# Side-chain swaps in an antibody Fv against a DUF5655 protein

The target was a DUF5655 domain-containing protein from Bacillales.

Target sequence: MNNLKEIFLKNNYNIKKETTKAVEFENIFVKQVVYLLPNQEISIVLNPKIVEGNEELETKSFKKYHSTALKQFPKKRNKGKQPINYGYSFKFQSDNELNTFLSNFNSRFCE

Starting Fv, with heavy (HC) and light (LC) chains each numbered sequentially: VH: QVQLQQSGPRLVRPSQTLSLTCAISGDSVSSRGIIWNWIRQSPSRGLEWLGYTGIFRDVNNDYAVSVKSRITVNPDTSRNQFTLQLNSVTPEDTALYYCARSKTAFIFEYWGQGTLVTVSS VL: QSALTQPASVSGSPGQSITISCTGTSSVDISLGLVSWYQQHPDKAPKVLLYYVDKRPSGVSSRFSGSKSGNTASLTISGLQAEDQADYHCSSYASSEPQVFGGGTKLTVL

A model of the two together, with the target as the first chain:
């Protein structure tokens, strides 16, 4: 977990909030939020506003992810239940793969 | 190549606003991925990061908790400079003020020459 | 107090190695590896020596090296020279704000 946090911090993110369910990161330059999940895989959750309508990101995403921990993200119904916060999860095979993604993410998708 | 030239008054009275300017050459205040910082130094507190400004689409700022209620840092694209305004100063704000450029993880590779500001009546 | 603790002073003789420590308090986790070191000569602005614990910018002598262990980072200066006499500051990410500095260490070369 600390090595993944280090990767975010070195890519100009600040930790805004940390819970048992997610770490909320905010980019210094564009104020864009990404969540890191505390599971055995390297998993992040991206904002639907960035992912929806972007074919590359939609293709790379693993699945929609619903959690009340995603406080900065919009809400949507999941299987007929009350709307809760959601995003798109992405998995990485290594620390280096995550670092490469984060180093280019804002210039590719948020400008 | 990149140079930061500071200017501003060296004496400010208590309760007034401290205003400093940092002129940039060899780079642009609007350069993407760059933030422009103010840092001060005093014998009692050493180096203190105060805040930054940067332009990506909109002006983005963040400030140190200790001064957050009194500080503003603004870019000026027309003059290629950025400014510090610190309101309601007290003698505790007497310090050597630096501007600094950072690119990643707040690594301050370029610094201005420093401006010693005294706050006294 | 400062979020990062440094010794107030250290000294050494030319040719020796010295080490300056920087220990995080409750708001700073040095193990995250975001420690930088700055050298400051009298009447001059600080100059970055190391970042990310042990990375040297271009133009910085390999006599300056860094390490971390637990919540403490260390700056080591080998082959001490008279011009190394200066103040040394560590800095790091802190949980409450993006950057905090240590109180500084005065190095005297005897």
């Amino acid at each position: 977990m600390n090595n993944l946090k280090e990767i975010f911090l070195k890519n100009n993110y600040n930790i805004k909030k940390e819970t048992t369910k997610a770490v909320e990161f905010e980019n210094i330059f564009v104020k864009q939020v990404v969540y890191l999940l505390p599971n055995q895989e390297i998993s992040i959750v991206l904002n639907p506003k960035i992912v929806e309508g972007n074919e590359e990101l939609e293709t790379k995403s693993f699945k929609k992810y619903h959690s009340t921990a995603l406080k900065q993200f919009p809400k949507k119904r999941n299987k007929g239940k009350q709307p809760i916060n959601y995003g798109y999860s992405f998995k990485f095979q290594s620390d280096n793969e995550l670092n490469t993604f984060l180093s280019n993410f804002n210039s590719r998708f948020c400008e | 190549q990149v140079q930061l030239q500071q200017s501003g008054p060296r004496l400010v009275r208590p309760s007034q606003t401290l205003s400093l300017t940092c002129a940039i050459s060899g780079d642009s205040v609007s350069s993407r991925g760059i933030i422009w910082n103010w840092i001060r130094q005093s014998p009692s507190r050493g180096l203190e990061w105060l805040g930054y400004t940067g332009i990506f689409r909109d002006v983005n700022n963040d400030y140190a908790v200790s001064v957050k209620s009194r500080i503003t840092v603004n870019p000026d694209t027309s003059r290629n400079q950025f400014t510090l305004q610190l309101n309601s100063v007290t003698p505790e704000d007497t310090a050597l003020y630096y501007c600094a450029r950072s690119k990643t993880a707040f690594i301050f590779e370029y610094w201005g020459q420093g401006t010693l500001v005294t706050v006294s009546s | 107090q400062s979020a990062l603790t440094q010794p107030a002073s250290v000294s050494g003789s030319p040719g020796q190695s010295i080490t300056i420590s920087c220990t995080g308090t409750s708001s700073v986790d040095i193990s995250l590896g975001l420690v930088s070191w700055y050298q400051q000569h009298p009447d001059k602005a600080p100059k970055v020596l190391l970042y990310y614990v042990d990375k040297r910018p271009s133009g910085v002598s390999s006599r300056f090296s860094g390490s971390k262990s637990g919540n403490t980072a260390s700056l080591t200066i080998s082959g001490l020279q008279a011009e190394d006499q200066a103040d040394y500051h560590c800095s790091s990410y802190a949980s409450s704000e993006p950057q905090v500095f240590g109180g500084g260490t005065k190095l005297t070369v005897l």

All structures and binding outcomes below were predicted by computer rather than measured.

## 1. HC F56L + LC Y93R

HC Phe56 lay against target Phe29, Val30 and Glu111, while LC Tyr93 touched target Leu9 and hydrogen-bonded to the Ile15 backbone. If both swaps were made, binding would probably be little changed, so the starting design remained the parent sequence.

In a shifted pose, HC Leu56 kept only target Phe29, and LC Arg93 hydrogen-bonded to target Asn14 and the Leu9 and Tyr13 backbones. New polar contacts may have offset lost packing.

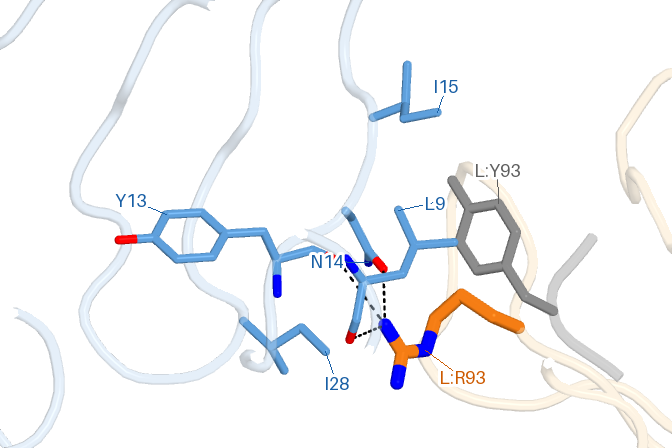
LC Y93R with target Leu9, Tyr13, Asn14 and Ile15 (old side chain gray, new orange, target blue). Each close-up shows one of several predicted models, with close polar atoms joined by dashes; some don't hold up in repeat predictions, and the text doesn't count them.

## 2. HC F56Y + HC F106S

HC Phe56 contacted target Phe29, Val30 and Glu111, and HC Phe106 rested on target Ile28. The pair was predicted to be affinity-enhancing and entered the parent sequence.

HC Tyr56 preserved the ring's packing and added a hydrogen bond to target Glu111, whereas HC Ser106 made no lasting contact. Elsewhere, LC Asp29 gained packing on target Met1 and a salt bridge with Lys5. Neither swap could be credited alone.

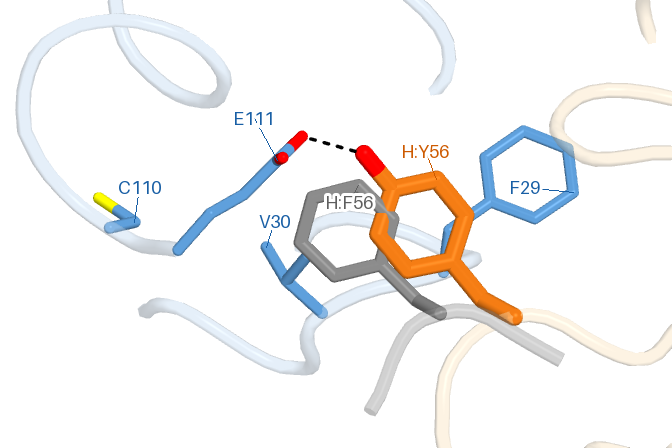
HC F56Y with target Phe29, Val30 and Glu111.

## 3. LC S31T + LC L32F + LC Y52V

LC Ser31 touched target Met1 and hydrogen-bonded to Glu6, LC Leu32 grazed that glutamate, and LC Tyr52 lay against target Lys10. Under these swaps, predicted binding was worse, and the parent sequence stood.

The Fv docked differently, with LC Thr31 disengaged, LC Phe32 on target Glu18 and Thr20, and LC Val52 on target Asn2 and Glu6. These contacts apparently did not make up for the original hold on the target's N-terminal helix.

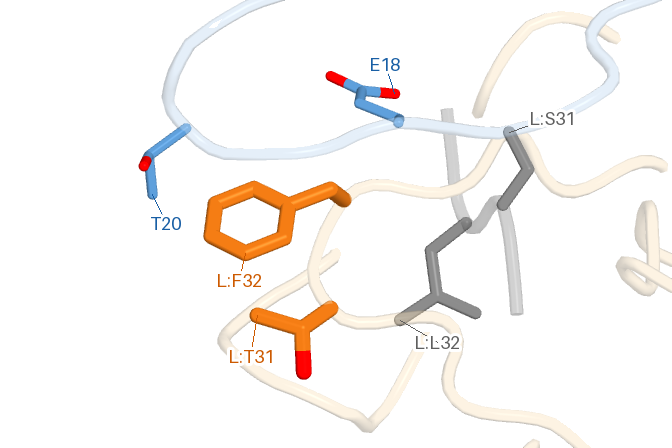
LC L32F and S31T with target Glu18 and Thr20, the old binder superposed on the new pose.

## 4. LC D29E + LC L34F

LC Asp29 hydrogen-bonded to the target Met1 backbone and paired with Lys5, while LC Leu34 sat against target Glu6, Leu9 and Lys10. With both swaps made, binding would probably be severely compromised, and they were dropped.

No reliable pose emerged, so contacts could not explain the result. The larger side chains may have fitted poorly beside the helix.

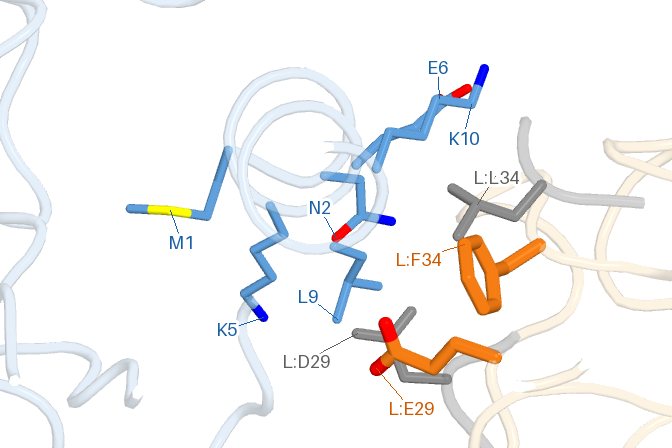
LC L34F and D29E with target Met1, Lys5, Glu6, Leu9 and Lys10.

## 5. HC G33R + LC D29N + LC Y93L

HC Gly33 grazed target Phe29, LC Asp29 held target Met1 and Lys5, and LC Tyr93 engaged target Leu9 and Ile15. The combination was computed to be affinity-reducing and was not kept.

HC Arg33 packed against target Phe29, but LC Asn29 and Leu93 only brushed target Met1 and Leu9, respectively. Asparagine cannot form a salt bridge and leucine lacks a hydrogen-bonding side chain, so lost polar contacts were a likely cause.

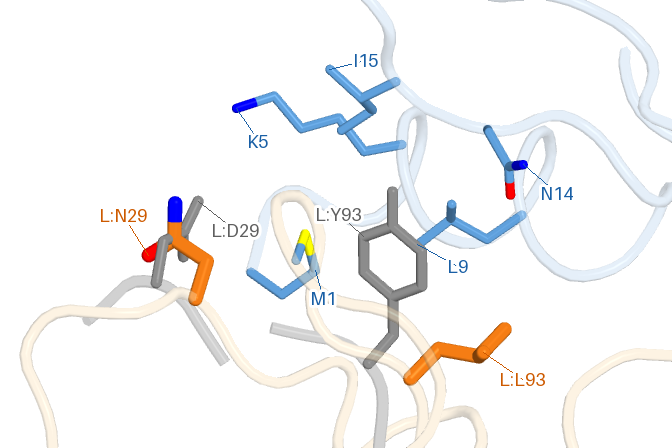
LC Y93L and D29N with target Met1, Lys5, Leu9 and Ile15.

## 6. LC S31Y + LC L34F

LC Ser31 contacted target Met1 and Glu6, and LC Leu34 covered target Glu6, Leu9 and Lys10. Under this pair, modelled binding was worse, leaving the parent sequence unchanged.

LC Phe34 kept the same partners, but LC Tyr31 moved onto target Lys5, Leu9 and Ile15 without the Glu6 hydrogen bond. LC Asp29 lost its packing on target Met1 and its salt bridge, suggesting that added bulk disturbed CDR-L1.

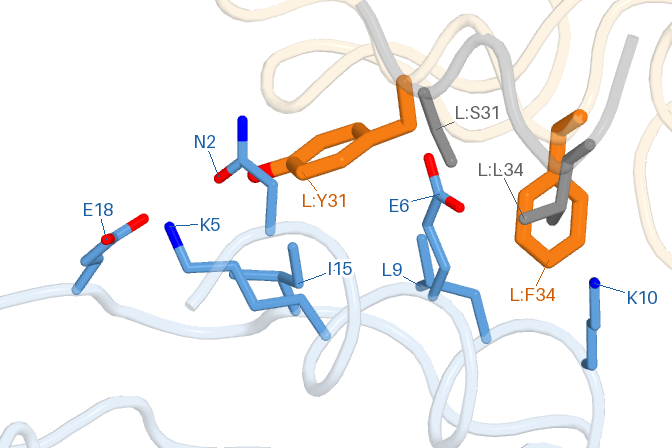
LC S31Y and L34F with target Lys5, Glu6, Leu9, Lys10 and Ile15.

## 7. HC G54V + HC A105P

HC Gly54 had no stable target contact, and HC Ala105 only skimmed target Asn12. If both swaps were made, binding would probably be greatly improved. They joined the parent sequence.

HC Val54 settled on target Ile28 and Phe29, HC Pro105 lightly touched target Leu9 and Asn12, and HC Tyr52 gained a hydrogen bond to target Asn14. Valine plausibly buried more of the hydrophobic loop and proline may have stiffened CDR-H3, but their effects were not separated.

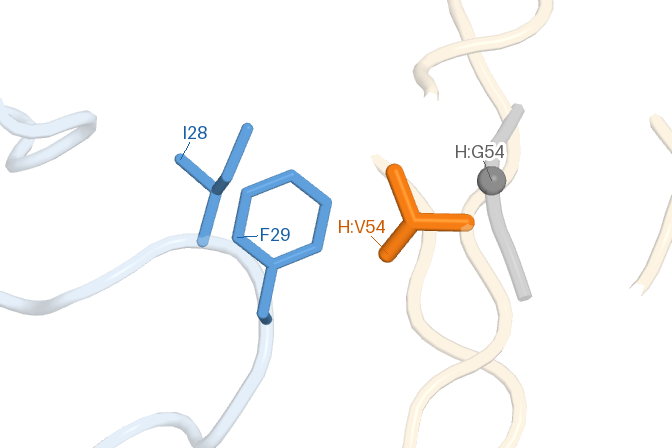
HC G54V with target Ile28 and Phe29.

## 8. HC N61T + HC S106F

HC Asn61 brushed target Lys31, while HC Ser106 had no regular partner. The pair was predicted to be roughly affinity-neutral and was not carried forward.

HC Thr61 made no lasting contact, and HC Phe106 only grazed target Asn14. Gains elsewhere, including an HC Asn60 hydrogen bond to the target Ile28 backbone, may have balanced losses such as the salt bridge from HC Arg32 to target Glu111.

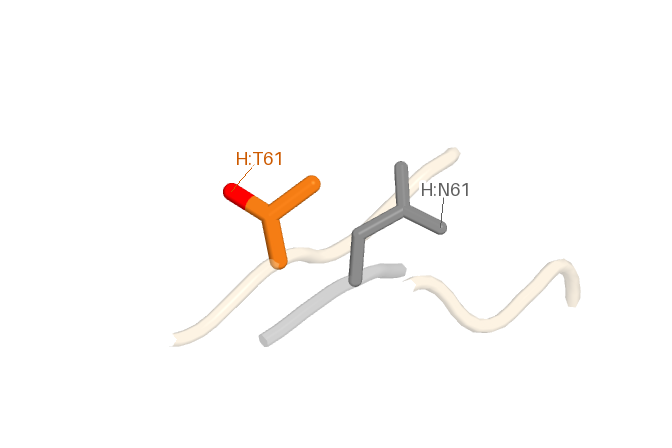
HC N61T, with no target residue near enough to draw.

## 9. HC V54L + HC Y56F

HC Val54 covered target Ile28 and Phe29, and HC Tyr56 met target Phe29, Val30 and Glu111. Under these swaps, predicted binding was essentially unaffected, and the parent sequence was retained.

HC Leu54 kept only target Phe29, though HC Pro105 picked up target Ile28. HC Phe56 packed as before without the hydrogen bond, suggesting that the hydroxyl was dispensable here.

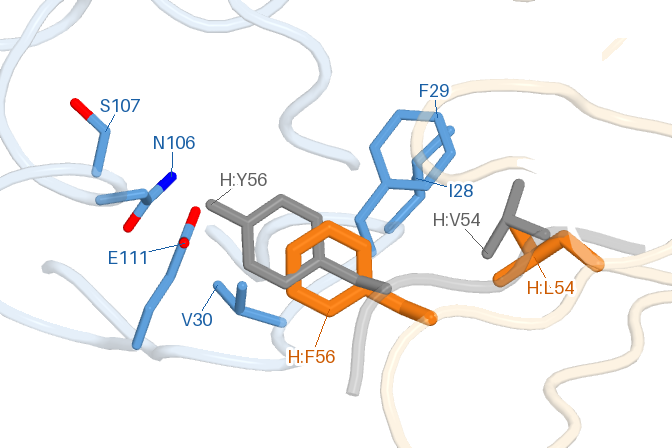
HC Y56F and V54L with target Ile28, Phe29, Val30 and Glu111.

## 10. LC L32D + LC S95D

LC Leu32 and Ser95 made glancing contact with target Glu6 and Ile15, respectively. Were both swapped for aspartate, binding would probably be much weaker. Neither swap was kept.

LC Asp32 formed a salt bridge with target Lys5, while LC Asp29 lost that bridge and its packing on target Met1. LC Asp95 lay near target Glu18. Competition for the lysine and repulsion from the glutamate were plausible causes.

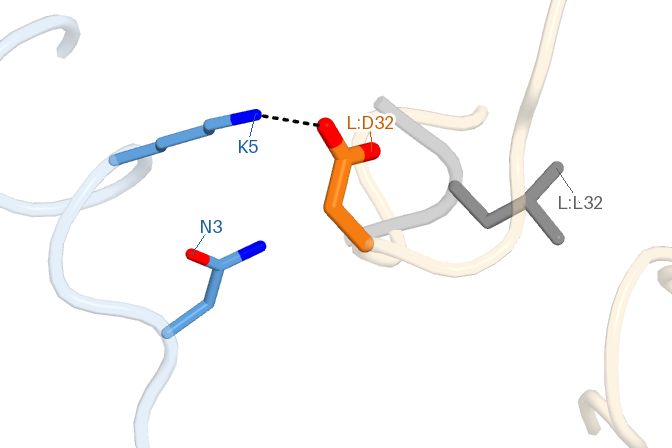
LC L32D with target Asn3 and Lys5, the old binder superposed on the new pose.

## 11. HC N61T + HC S106F + HC I107V

HC Asn61 skimmed target Lys31, and HC Ser106 and Ile107 lacked stable contacts. The set was computed to be about affinity-neutral, so the parent sequence stayed.

HC Phe106 now reached target Ile28, while HC Thr61 and Val107 had no lasting partners. HC Pro105 gained packing on target Asn12 as HC Lys103 lost a backbone hydrogen bond to it, possibly an even trade.

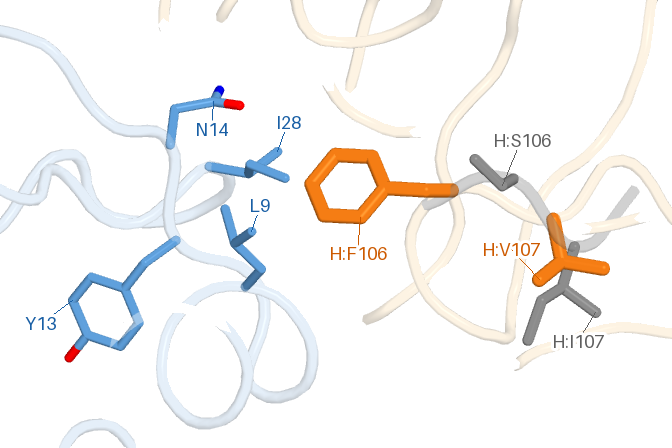
HC S106F and I107V with target Leu9, Tyr13, Asn14 and Ile28.

## 12. HC Y56H + LC L32H

HC Tyr56 lay across target Phe29, Val30 and Glu111, and LC Leu32 just reached target Glu6. Under the two histidines, expected binding was worse, and both were discarded.

HC His56 still hydrogen-bonded to target Glu111 but no longer packed against it, and LC His32 touched target Leu9. HC Val54 and LC Asp29 lost packing on target Ile28 and Met1, respectively, suggesting a looser fit for both chains.

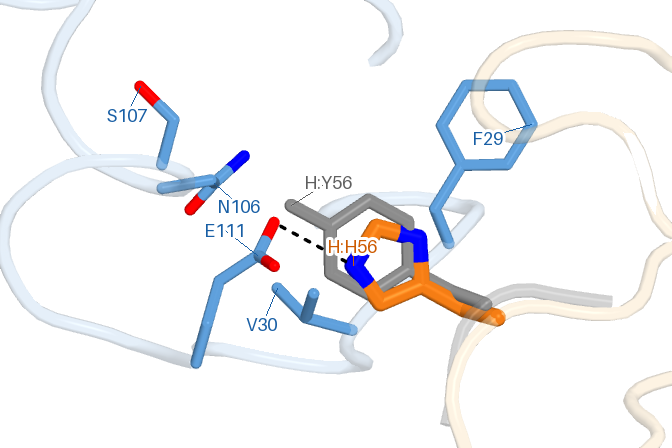
HC Y56H with target Phe29, Val30 and Glu111.

## 13. HC P105N + LC G33D

HC Pro105 lightly touched target Leu9 and Asn12, and the LC Gly33 backbone hydrogen-bonded to target Glu6. If both were swapped, binding would probably stay about the same. The parent sequence was kept.

HC Asn105 hydrogen-bonded to the target Tyr13 backbone. LC Asp33 retained its backbone bond and paired with target Lys10 but sat near the like-charged Glu6, so attraction and repulsion may have cancelled.

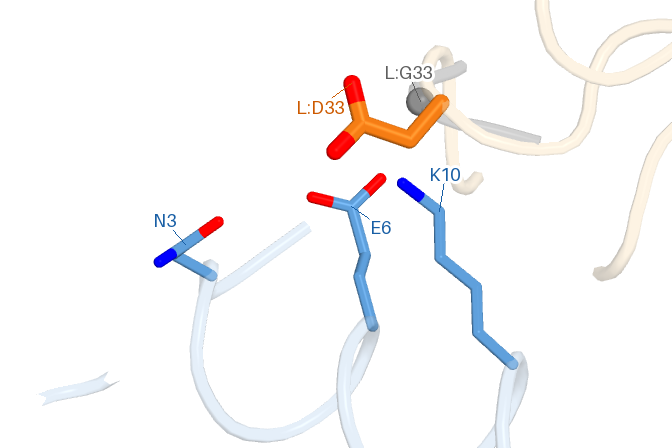
LC G33D with target Asn3, Glu6 and Lys10.

## 14. HC S106F + HC I107V + LC P98G

HC Ser106 and Ile107 had no consistent target contact, and LC Pro98 grazed target Asn14. The combination was predicted to be affinity-enhancing and became the parent sequence.

HC Phe106 spanned target Leu9 and Ile28, HC Pro105 packed against target Lys10 and Asn12, and HC Asp62 gained a salt bridge with target Lys16. HC Val107 and LC Gly98 made no stable contact. The same HC swaps had been neutral alongside HC N61T, so glycine may have let the loops seat better, although keeping HC Asn61 could also have mattered.

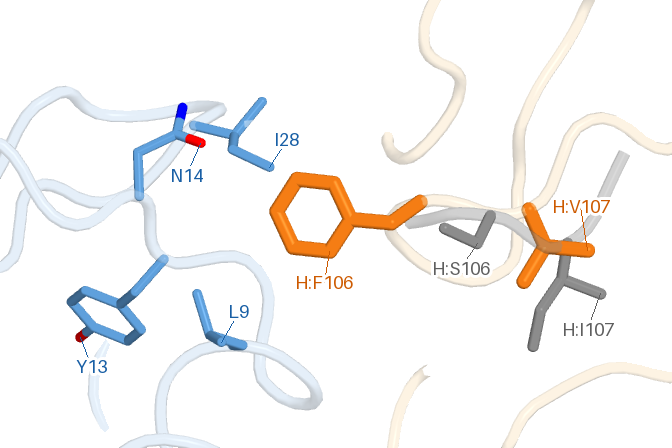
HC S106F and I107V with target Leu9, Tyr13, Asn14 and Ile28.

## The best design and what the target favored

The best design came from trial 14 and was predicted to bind far better than the start. It carried HC G54V + F56Y + A105P + I107V and LC P98G, with HC Phe106 restored.

Final sequence: VH: QVQLQQSGPRLVRPSQTLSLTCAISGDSVSSRGIIWNWIRQSPSRGLEWLGYTVIYRDVNNDYAVSVKSRITVNPDTSRNQFTLQLNSVTPEDTALYYCARSKTPFVFEYWGQGTLVTVSS VL: QSALTQPASVSGSPGQSITISCTGTSSVDISLGLVSWYQQHPDKAPKVLLYYVDKRPSGVSSRFSGSKSGNTASLTISGLQAEDQADYHCSSYASSEGQVFGGGTKLTVL

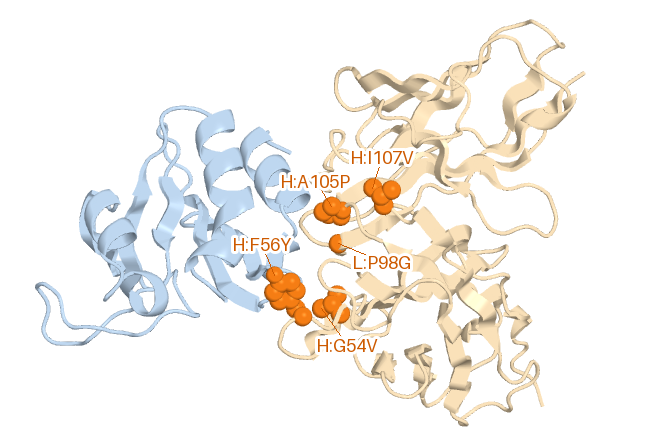
The final complex, with the target pale blue, the binder pale orange and side chains that differ from the start as orange spheres.

The predictions favored hydrophobic cover for the target's Ile28–Val30 loop, supplied by HC Ile35 and Tyr52, valine or leucine at HC 54, and tyrosine or phenylalanine at HC 56. HC Pro105 and Phe106 extended the packing toward the helix, although the value of that phenylalanine seemed to depend on accompanying swaps. HC Arg32 and Asp62 added salt bridges to target Glu111 and Lys16.

Along the target's N-terminal helix and the following strand, the predictions favored LC Asp29 for target Met1 and Lys5, a small hydrogen-bonding LC Ser31 for target Glu6, aliphatic LC Leu34 and aromatic LC Tyr52 around target Lys10, and LC Tyr93 for target Asn14 and Ile15. They disfavored combinations that put bulky rings into CDR-L1, added acidic residues near target Lys5 and Glu18, or loosened the hold of LC Asp29.